# Designing a nanobody against a nucleotidyl transferase domain

A glutamate on a helix sits at the centre of this site, flanked by more glutamates and a patch of leucines. The target is a polymerase nucleotidyl transferase domain-containing protein from an Actinomycetes bacterium, and the binder is a nanobody. All structures and outcomes here are computed predictions, with no binding measured.

Target sequence: MKNKLEELKVERVTIIELAKKHKAFNVAVFGSVARGNENSKSDIDFLVDFELGASLIDQAALRIDLCELLETEIDLISRKALRASDRNILQDAIYI

Starting nanobody: QVQLQESGGGLVQAGGSLRLSCAASGTLTRKHVMGWYRQAPGKEREFVATIYSNGFANYADSVKGRFTISRDNAKNTVYLQMNSLKPEDTAVYYCAVRRLGSPEPDYWGQGTQVTVSS

Co-folded model of the target and the binder:
């Protein structure tokens, strides 16, 4: 298949609106999709910021909504949850 | 293959309402995204609204708050409720279906005319 990143950009407006619904912003992808070496079975890895007042419920709901929207497995990580060992995630991330 | 048939167009006074329907025949999957486009005389076809299989919807800025797209998956039918119509909404309205991640529709209806008079 062609570039999954470009396919995600087709759905960009809706992805951003879903993120807003769950108090999230600065939506980026990382991992194999960001590097362009994904296969058809690869998860889509999202990295986001959450507004003050967001909860783990917001994060869980956003992951579920993205999974339902994109009809694929989703991994969703809050930027504030990254550890020092996760430095490569920040380097790979591509903002939607 | 998928065939699309629009209905519900017509002539309406400014400020009025119309409800468009689009029935799809054939097999639709969860990766099919249904939507409405419109084309006014002398202009290019433009995006109006889209709805995903899970019910999430997106709208052109020009129709936000006035138009509502909805979907009945059991009937393979999409609807466009158009309220507070303006003369600028006058166009042929097309139902369309695209695949998730594809920028262009694979299937188009024949169109239904909507005319909004002052």
């Amino acid at each position: 298949m062609k570039n999954k990143l470009e396919e995600l950009k087709v759905e960009r407006v809706t992805i951003i609106e879903l993120a807003k619904k769950h108090k999230a912003f600065n939506v980026a992808v990382f991992g194999s999709v960001a590097r362009g070496n994904e296969n058809s079975k690869s998860d889509i890895d999202f990295l986001v910021d959450f507004e003050l007042g967001a909860s783990l419920i917001d994060q869980a709901a956003l992951r579920i909504d993205l999974c339902e929207l994109l009809e694929t497995e989703i991994d969703l990580i809050s930027r504030k949850a990254l550890r020092a060992s996760d430095r490569n995630i920040l380097q790979d991330a591509i903002y939607i | 293959q998928v065939q699309l048939q629009e209905s519900g167009g017509g002539l309406v006074q400014a400020g009025g309402s119309l409800r468009l329907s689009c029935a799809a025949s054939g097999t639709l999957t969860r990766k099919h995204v249904m939507g409405w486009y419109r084309q006014a005389p002398g202009k290019e076809r433009e995006f109006v609204a889209t709805i995903y299989s899970n019910g999430f919807a997106n709208y052109a800025d020009s129709v936000k708050g006035r138009f509502t797209i909805s979907r009945d998956n059991a009937k393979n039918t999409v609807y466009l409720q158009m309220n507070s119509l303006k003369p600028e909404d006058t166009a042929v309205y097309y139902c369309a279906v695209r695949r998730l991640g594809s920028p262009e529709p694979d299937y188009w209806g024949q169109g239904t005319q909507v005319t909004v008079s002052s």

Numbering is sequential along each chain, with no antibody scheme. The central residue is the target's Glu11, which meets Tyr52 from the binder's CDR2 loop and Arg98, Leu100 and Gly101 from CDR3. Every edit is to the binder, and each mutant is built from and compared with the working design, the best so far.

## The loops around Glu11

What follows from tyrosine 52 to serine, asparagine 58 to aspartate and glycine 101 to leucine?

Result: The mutant is predicted to diminish binding. Tyr52 and the Gly101 backbone hydrogen-bonded to the target's Glu11, but the nanobody now docks elsewhere. Ser52 and Asp58 meet the target's Ser85 and nearby residues, while Leu101 rests on its Phe30, Asp86 and Ile89.

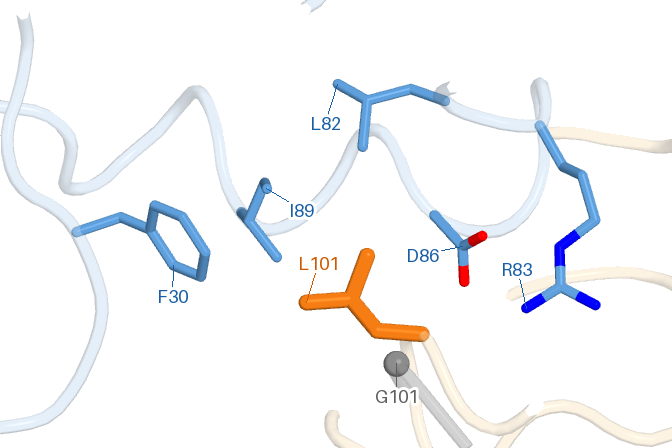
Glycine 101 to leucine near target Phe30, Asp86 and Ile89, with the old side chain gray, the new one orange and target residues blue. Only one of the repeated predictions is pictured each time, with dashes for its possible hydrogen bonds; the description keeps to bonds found in a majority of the models.

What about asparagine 58 to alanine, arginine 98 to tryptophan and glycine 101 to leucine?

Result: These edits are predicted to destabilize the complex greatly, and no reliable pose emerges. Tryptophan cannot replace Arg98's salt bridge to the target's Glu11, though the other edits may contribute.

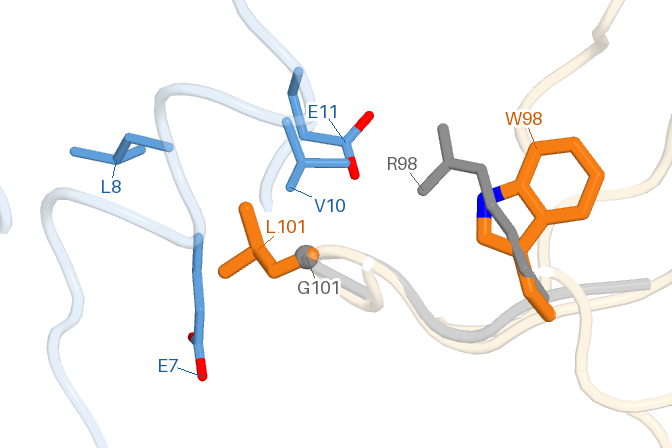
Glycine 101 to leucine and arginine 98 to tryptophan, with target Glu7, Val10 and Glu11.

How does tyrosine 52 to leucine fare alone?

Result: It is predicted to diminish binding sharply, leaving the pose uncertain. Tyr52 lies against the target's Glu11, Thr14 and Leu69 and hydrogen-bonds to the first two. Leucine lacks both the ring and the hydroxyl, which probably explains the loss.

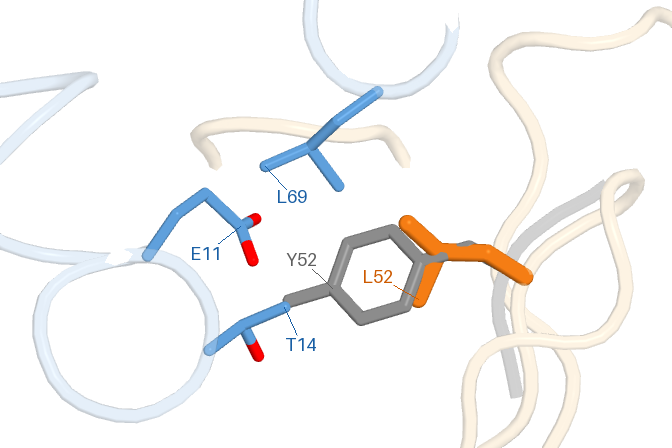
Tyrosine 52 to leucine, with target Glu11, Thr14 and Leu69.

What does glycine 101 to aspartate do?

Result: It is predicted to destabilize the complex severely, with no dependable pose. Gly101's backbone bonds to the target's Glu11, so a carboxylate here probably meets repulsion from Glu11 and nearby Glu7.

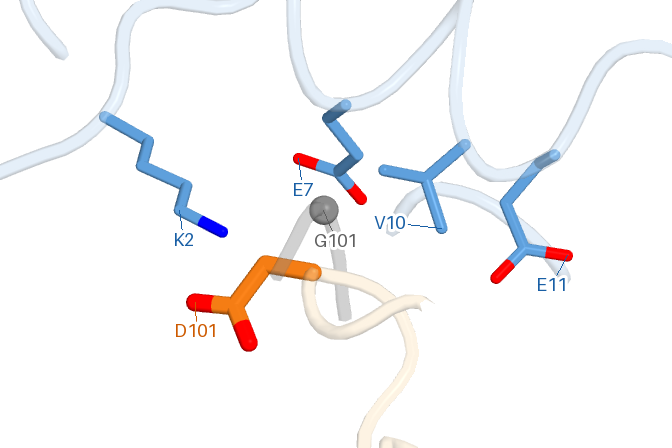
Glycine 101 to aspartate, with target Glu7, Val10 and Glu11.

## Between the rim and the centre

What happens with asparagine 58 to aspartate alone?

Result: The edit is predicted to diminish binding greatly, and docking becomes uncertain. Asn58, in CDR2, only grazes the target's Val13 and Thr14. Aspartate is almost the same shape, so its negative charge near the target's Glu17 is the likely cause.

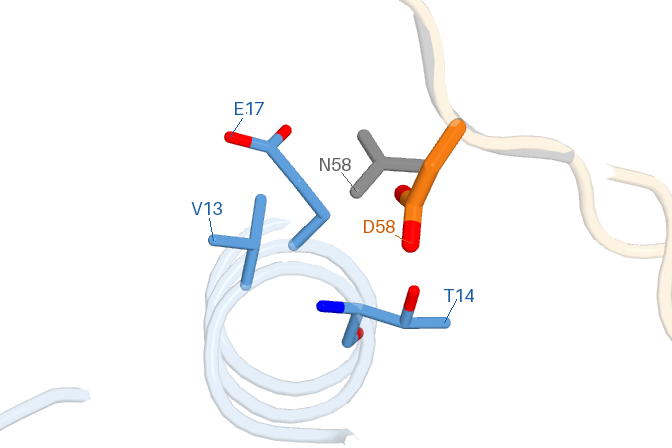
Asparagine 58 to aspartate, with target Val13, Thr14 and Glu17.

And arginine 30 to glutamate, asparagine 58 to tyrosine and leucine 100 to tyrosine?

Result: Together they are predicted to destabilize the complex greatly, yielding no trustworthy pose. Arg30, in CDR1, lay against the target's Glu71, and Leu100 against its Glu11 and Leu70. Charge reversal or crowding could be responsible, but the edits cannot be separated.

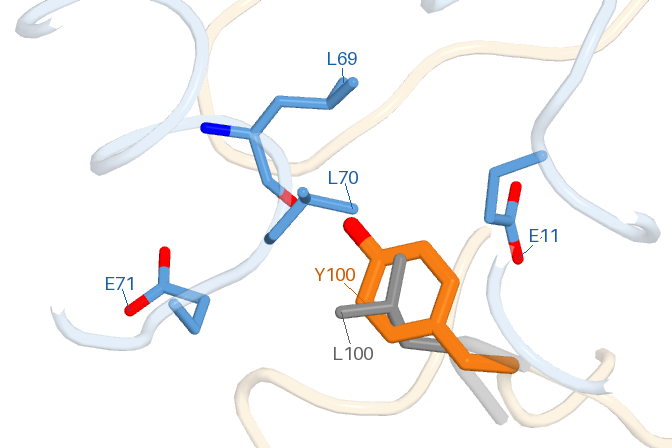
Leucine 100 to tyrosine, with target Glu11, Leu70 and Glu71.

What is the effect of arginine 98 to leucine?

Result: This edit is predicted to diminish binding steeply, and no pose is convincing. Arg98's salt bridge to the target's Glu11 is impossible for leucine, suggesting that this charge pair anchors the interface.

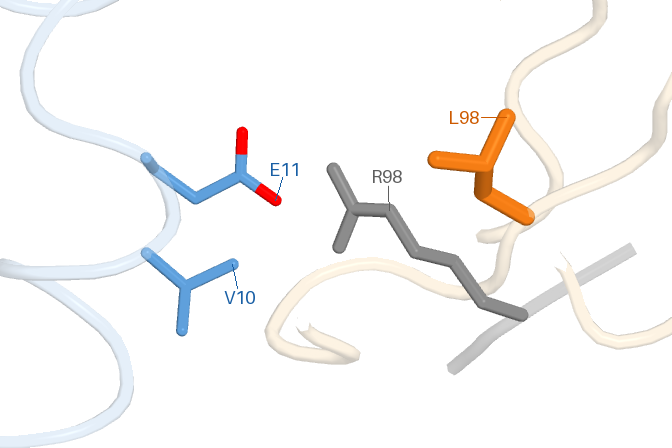
Arginine 98 to leucine, with target Val10 and Glu11.

What comes of phenylalanine 56 to serine, glycine 101 to phenylalanine and proline 103 to serine?

Result: The mutant is predicted to destabilize the complex, and the pose changes. Ser56 and Ser103 give up their predecessors' packing on the target's Leu18 and Val10. Phe101 settles among the target's Lys4, Glu7, Leu8, Ile44 and Leu70, its backbone bonding to Glu7 instead of Glu11.

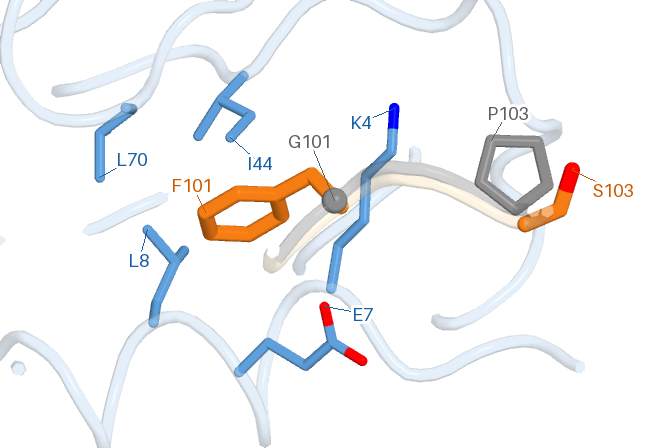
Glycine 101 to phenylalanine and proline 103 to serine, with target Lys4, Glu7, Leu8 and Leu70.

How about asparagine 54 to histidine, leucine 100 to histidine and serine 102 to tryptophan?

Result: Predicted binding is essentially unchanged, so the working design stays. His54 presses more closely on the target's Glu68 and Leu69, His100 keeps leucine's packing and bonds to the Leu69 backbone, and Trp102 reaches the target's Lys2. The binder's Lys31 leaves Glu71, perhaps offsetting these gains.

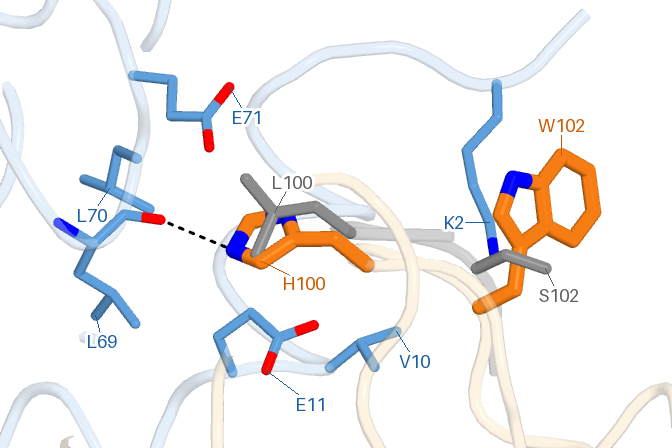
Leucine 100 to histidine and serine 102 to tryptophan, with target Lys2, Glu11, Leu69 and Leu70.

## The helix face from Glu7 to Glu17

What does asparagine 58 to arginine do?

Result: It is predicted to boost binding greatly and joins the working design. Where asparagine made glancing contact, Arg58 lies along the target's Val13, Thr14 and Glu17 and hydrogen-bonds to Thr14. The binder's Ser53 also gains a hydrogen bond to Glu71. Greater reach probably helps, and positive charge may suit this acidic surface, though no salt bridge appears.

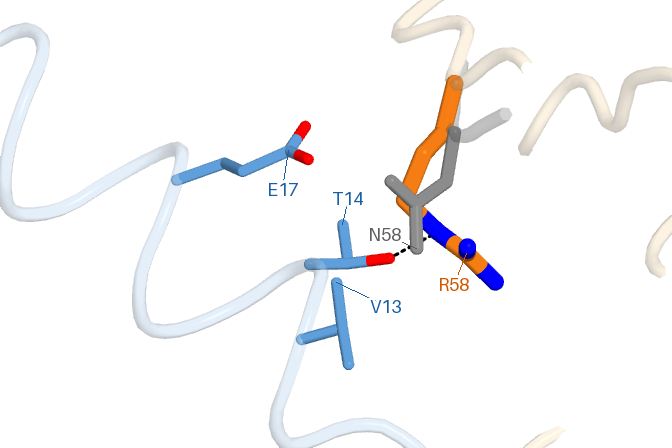
Asparagine 58 to arginine, with target Val13, Thr14 and Glu17.

What about glycine 101 to phenylalanine alone?

Result: It is predicted to stabilize the complex and is carried forward. The backbone bond to the target's Glu11 survives, and the ring adds packing on Glu7, Glu11 and Leu70, apparently outweighing the loss of Ser53's hydrogen bond. The earlier setback with Phe101 may therefore reflect its companion edits or the absence of Arg58.

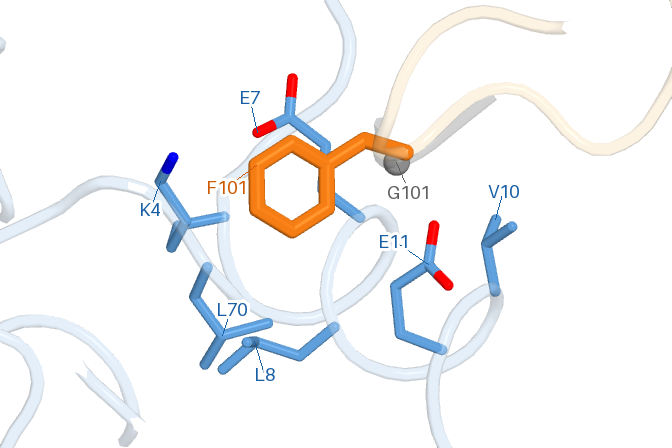
Glycine 101 to phenylalanine, with target Glu7, Glu11 and Leu70.

What follows from serine 53 to asparagine, asparagine 54 to valine and phenylalanine 101 to isoleucine?

Result: The trio is predicted to diminish binding substantially. Positions 53 and 54 keep similar contacts. Ile101 retains its backbone bond and Glu7 contact but stops packing on the target's Glu11 and Leu70, while the binder's Phe56 leaves Glu17. Losing the ring is a plausible, unproven cause.

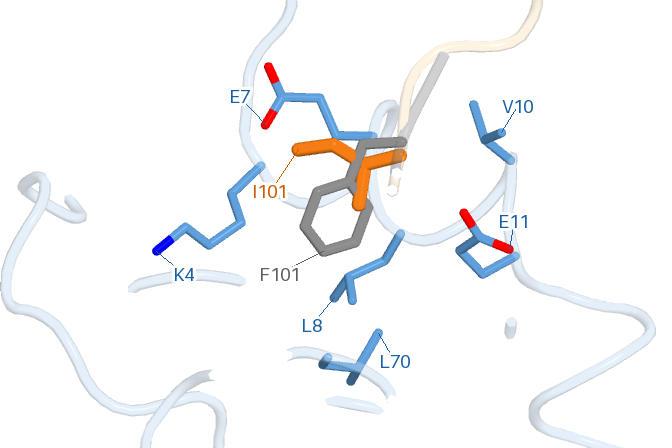
Phenylalanine 101 to isoleucine, with target Glu7, Glu11 and Leu70.

## Around Leu69 and across to Val13

What happens with serine 53 to alanine?

Result: Predicted stability holds level, and the edit is not kept. Ser53 only brushes the target's Glu71 and alanine makes no lasting contact, so the hydroxyl seems dispensable.

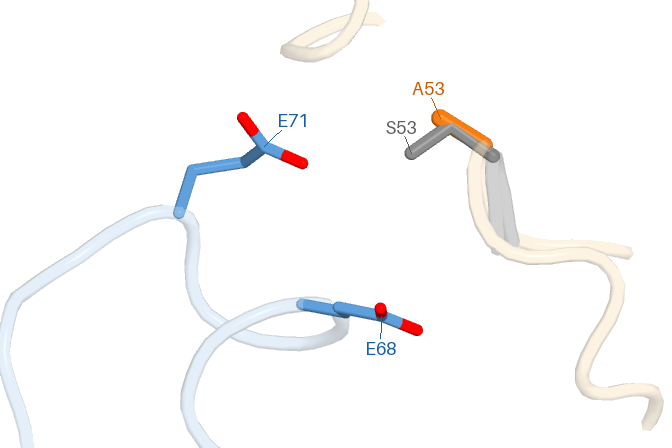
Serine 53 to alanine, with target Glu68 and Glu71.

And tyrosine 52 to threonine?

Result: The edit is predicted to destabilize the complex greatly. Thr52 loses the packing and hydrogen bonds at the target's Glu11 and Thr14 and just skims Leu69. The binder's Phe56 slides from Thr14 and Glu17 to Asp65, and new hydrogen bonds from Asn54 do not compensate. A hydroxyl apparently needs tyrosine's reach here.

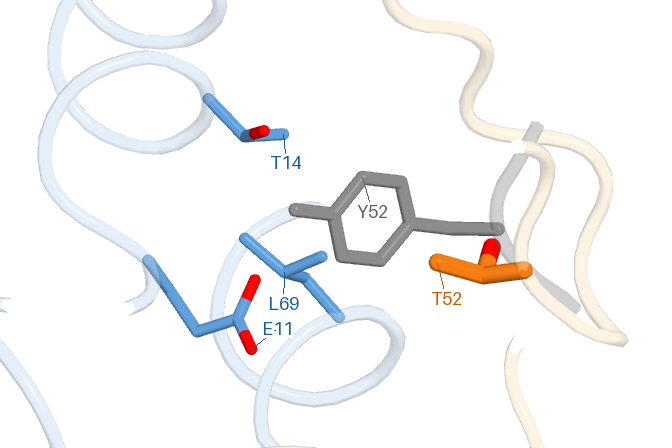
Tyrosine 52 to threonine, with target Glu11, Thr14 and Leu69.

How do phenylalanine 56 to leucine, leucine 100 to alanine and serine 102 to tyrosine fare?

Result: They are predicted to diminish binding sharply. Leu56 keeps the target's Thr14 and Leu18 but loses Glu17 and Leu69. Ala100 no longer covers Leu70 or Glu71, Tyr102 adds nothing, and the binder's Arg30 loses a salt bridge to Glu71. Shrinking two packing residues probably leaves gaps.

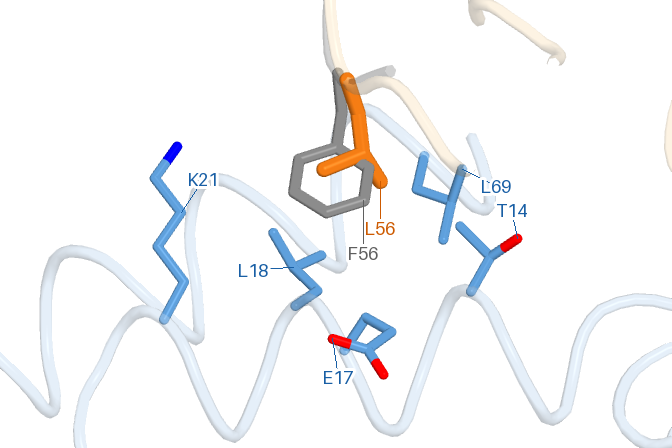
Phenylalanine 56 to leucine, with target Thr14, Glu17, Leu18 and Leu69.

What about phenylalanine 56 to tryptophan, leucine 100 to methionine and phenylalanine 101 to lysine?

Result: This mutant is predicted to destabilize the complex severely. Trp56 trades the target's Thr14 and Glu17 for Asp65 and Glu68, and neither Met100 nor Lys101 packs on Glu11 or Leu70. Lys101 gains a salt bridge to Glu71 and a hydrogen bond to Leu70's backbone, which seemingly cannot repay the lost packing.

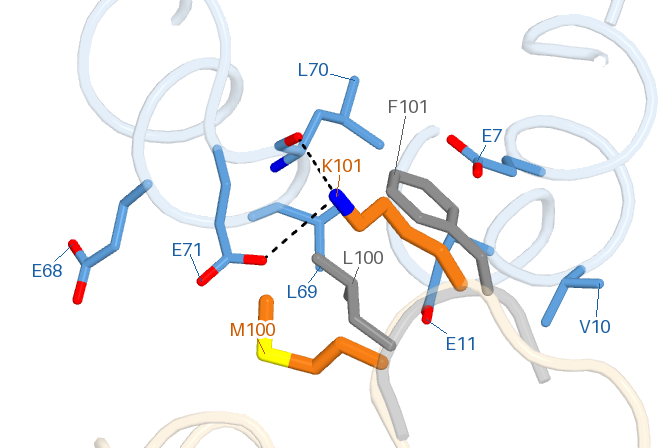
Phenylalanine 101 to lysine and leucine 100 to methionine, with target Glu11, Leu70 and Glu71.

What comes of valine 33 to isoleucine, asparagine 54 to methionine and arginine 58 to methionine?

Result: The combination is predicted to boost binding and becomes the working design. Ile33 just reaches the target's Glu11, and Met54 extends asparagine's Glu68 contact to Asp65 and Leu69. Met58 preserves arginine's packing without its hydrogen bond, suggesting that length matters more than positive charge. No single edit can be credited.

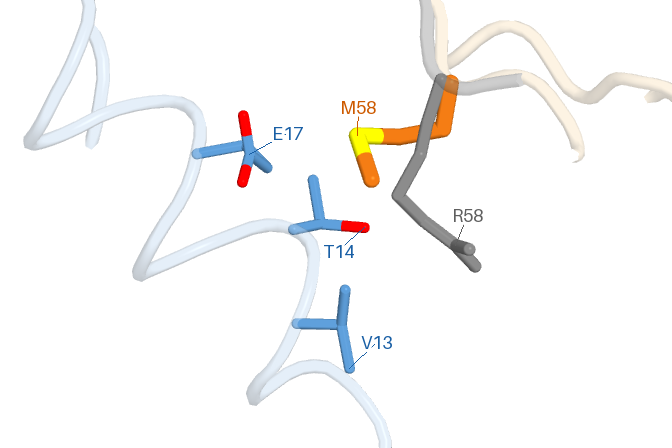
Arginine 58 to methionine, with target Val13, Thr14 and Glu17.

What follows from methionine 54 to threonine, methionine 58 to alanine and proline 105 to alanine?

Result: These edits are predicted to diminish binding greatly. Thr54 scarcely reaches the target's Glu68, Ala58 loses Glu17, and position 105 remains out of steady contact. The binder's Lys31 takes over Arg30's salt bridge to Glu71, and its Lys64 pairs with Glu17 but nears the target's like-charged Lys20. The shorter side chains probably cost too much packing.

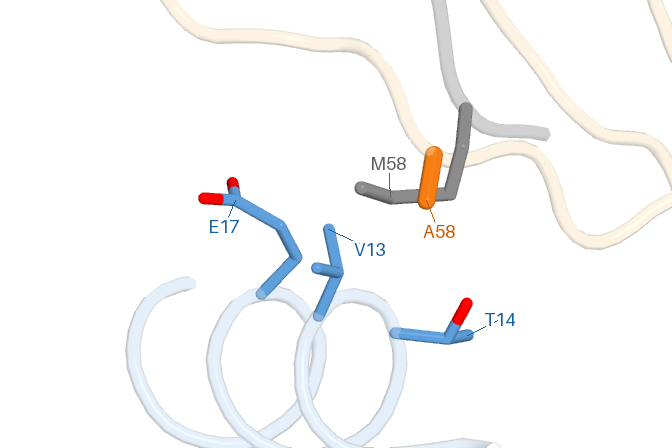
Methionine 58 to alanine, with target Val13, Thr14 and Glu17.

## The whole interface

The best design carries Ile33, Met54, Met58 and Phe101. It has a confidently modelled interface and is predicted to bind far better than the start.

Final nanobody: QVQLQESGGGLVQAGGSLRLSCAASGTLTRKHIMGWYRQAPGKEREFVATIYSMGFAMYADSVKGRFTISRDNAKNTVYLQMNSLKPEDTAVYYCAVRRLFSPEPDYWGQGTQVTVSS

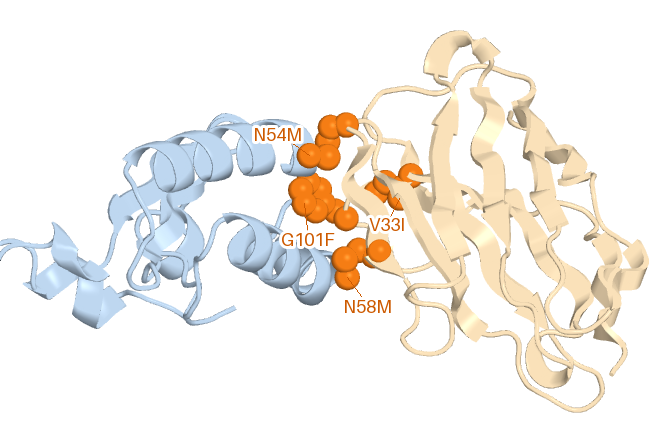
The final complex, with the target pale blue, the binder pale orange and side chains that differ from the start as orange spheres.

The predictions favor a binder that grips the target's Glu11 three ways: a salt bridge from Arg98, a hydrogen bond from Tyr52 and a backbone hydrogen bond from position 101. Around that anchor they favor broad packing, with an aromatic ring at 101 and leucine, or possibly histidine, at 100 to cover the target's Leu70. Phe56 spans the target's Thr14 to Lys21, while long, flexible side chains suit position 58 over Val13, Thr14 and Glu17 and, less certainly, position 54 over Asp65, Glu68 and Leu69. The binder's Arg30 and Lys31 meet Glu71 at the edge.

The predictions argue against negative charge at 58 or 101, replacing Tyr52 or Arg98, and trading packing side chains for shorter ones, even when new polar contacts appear.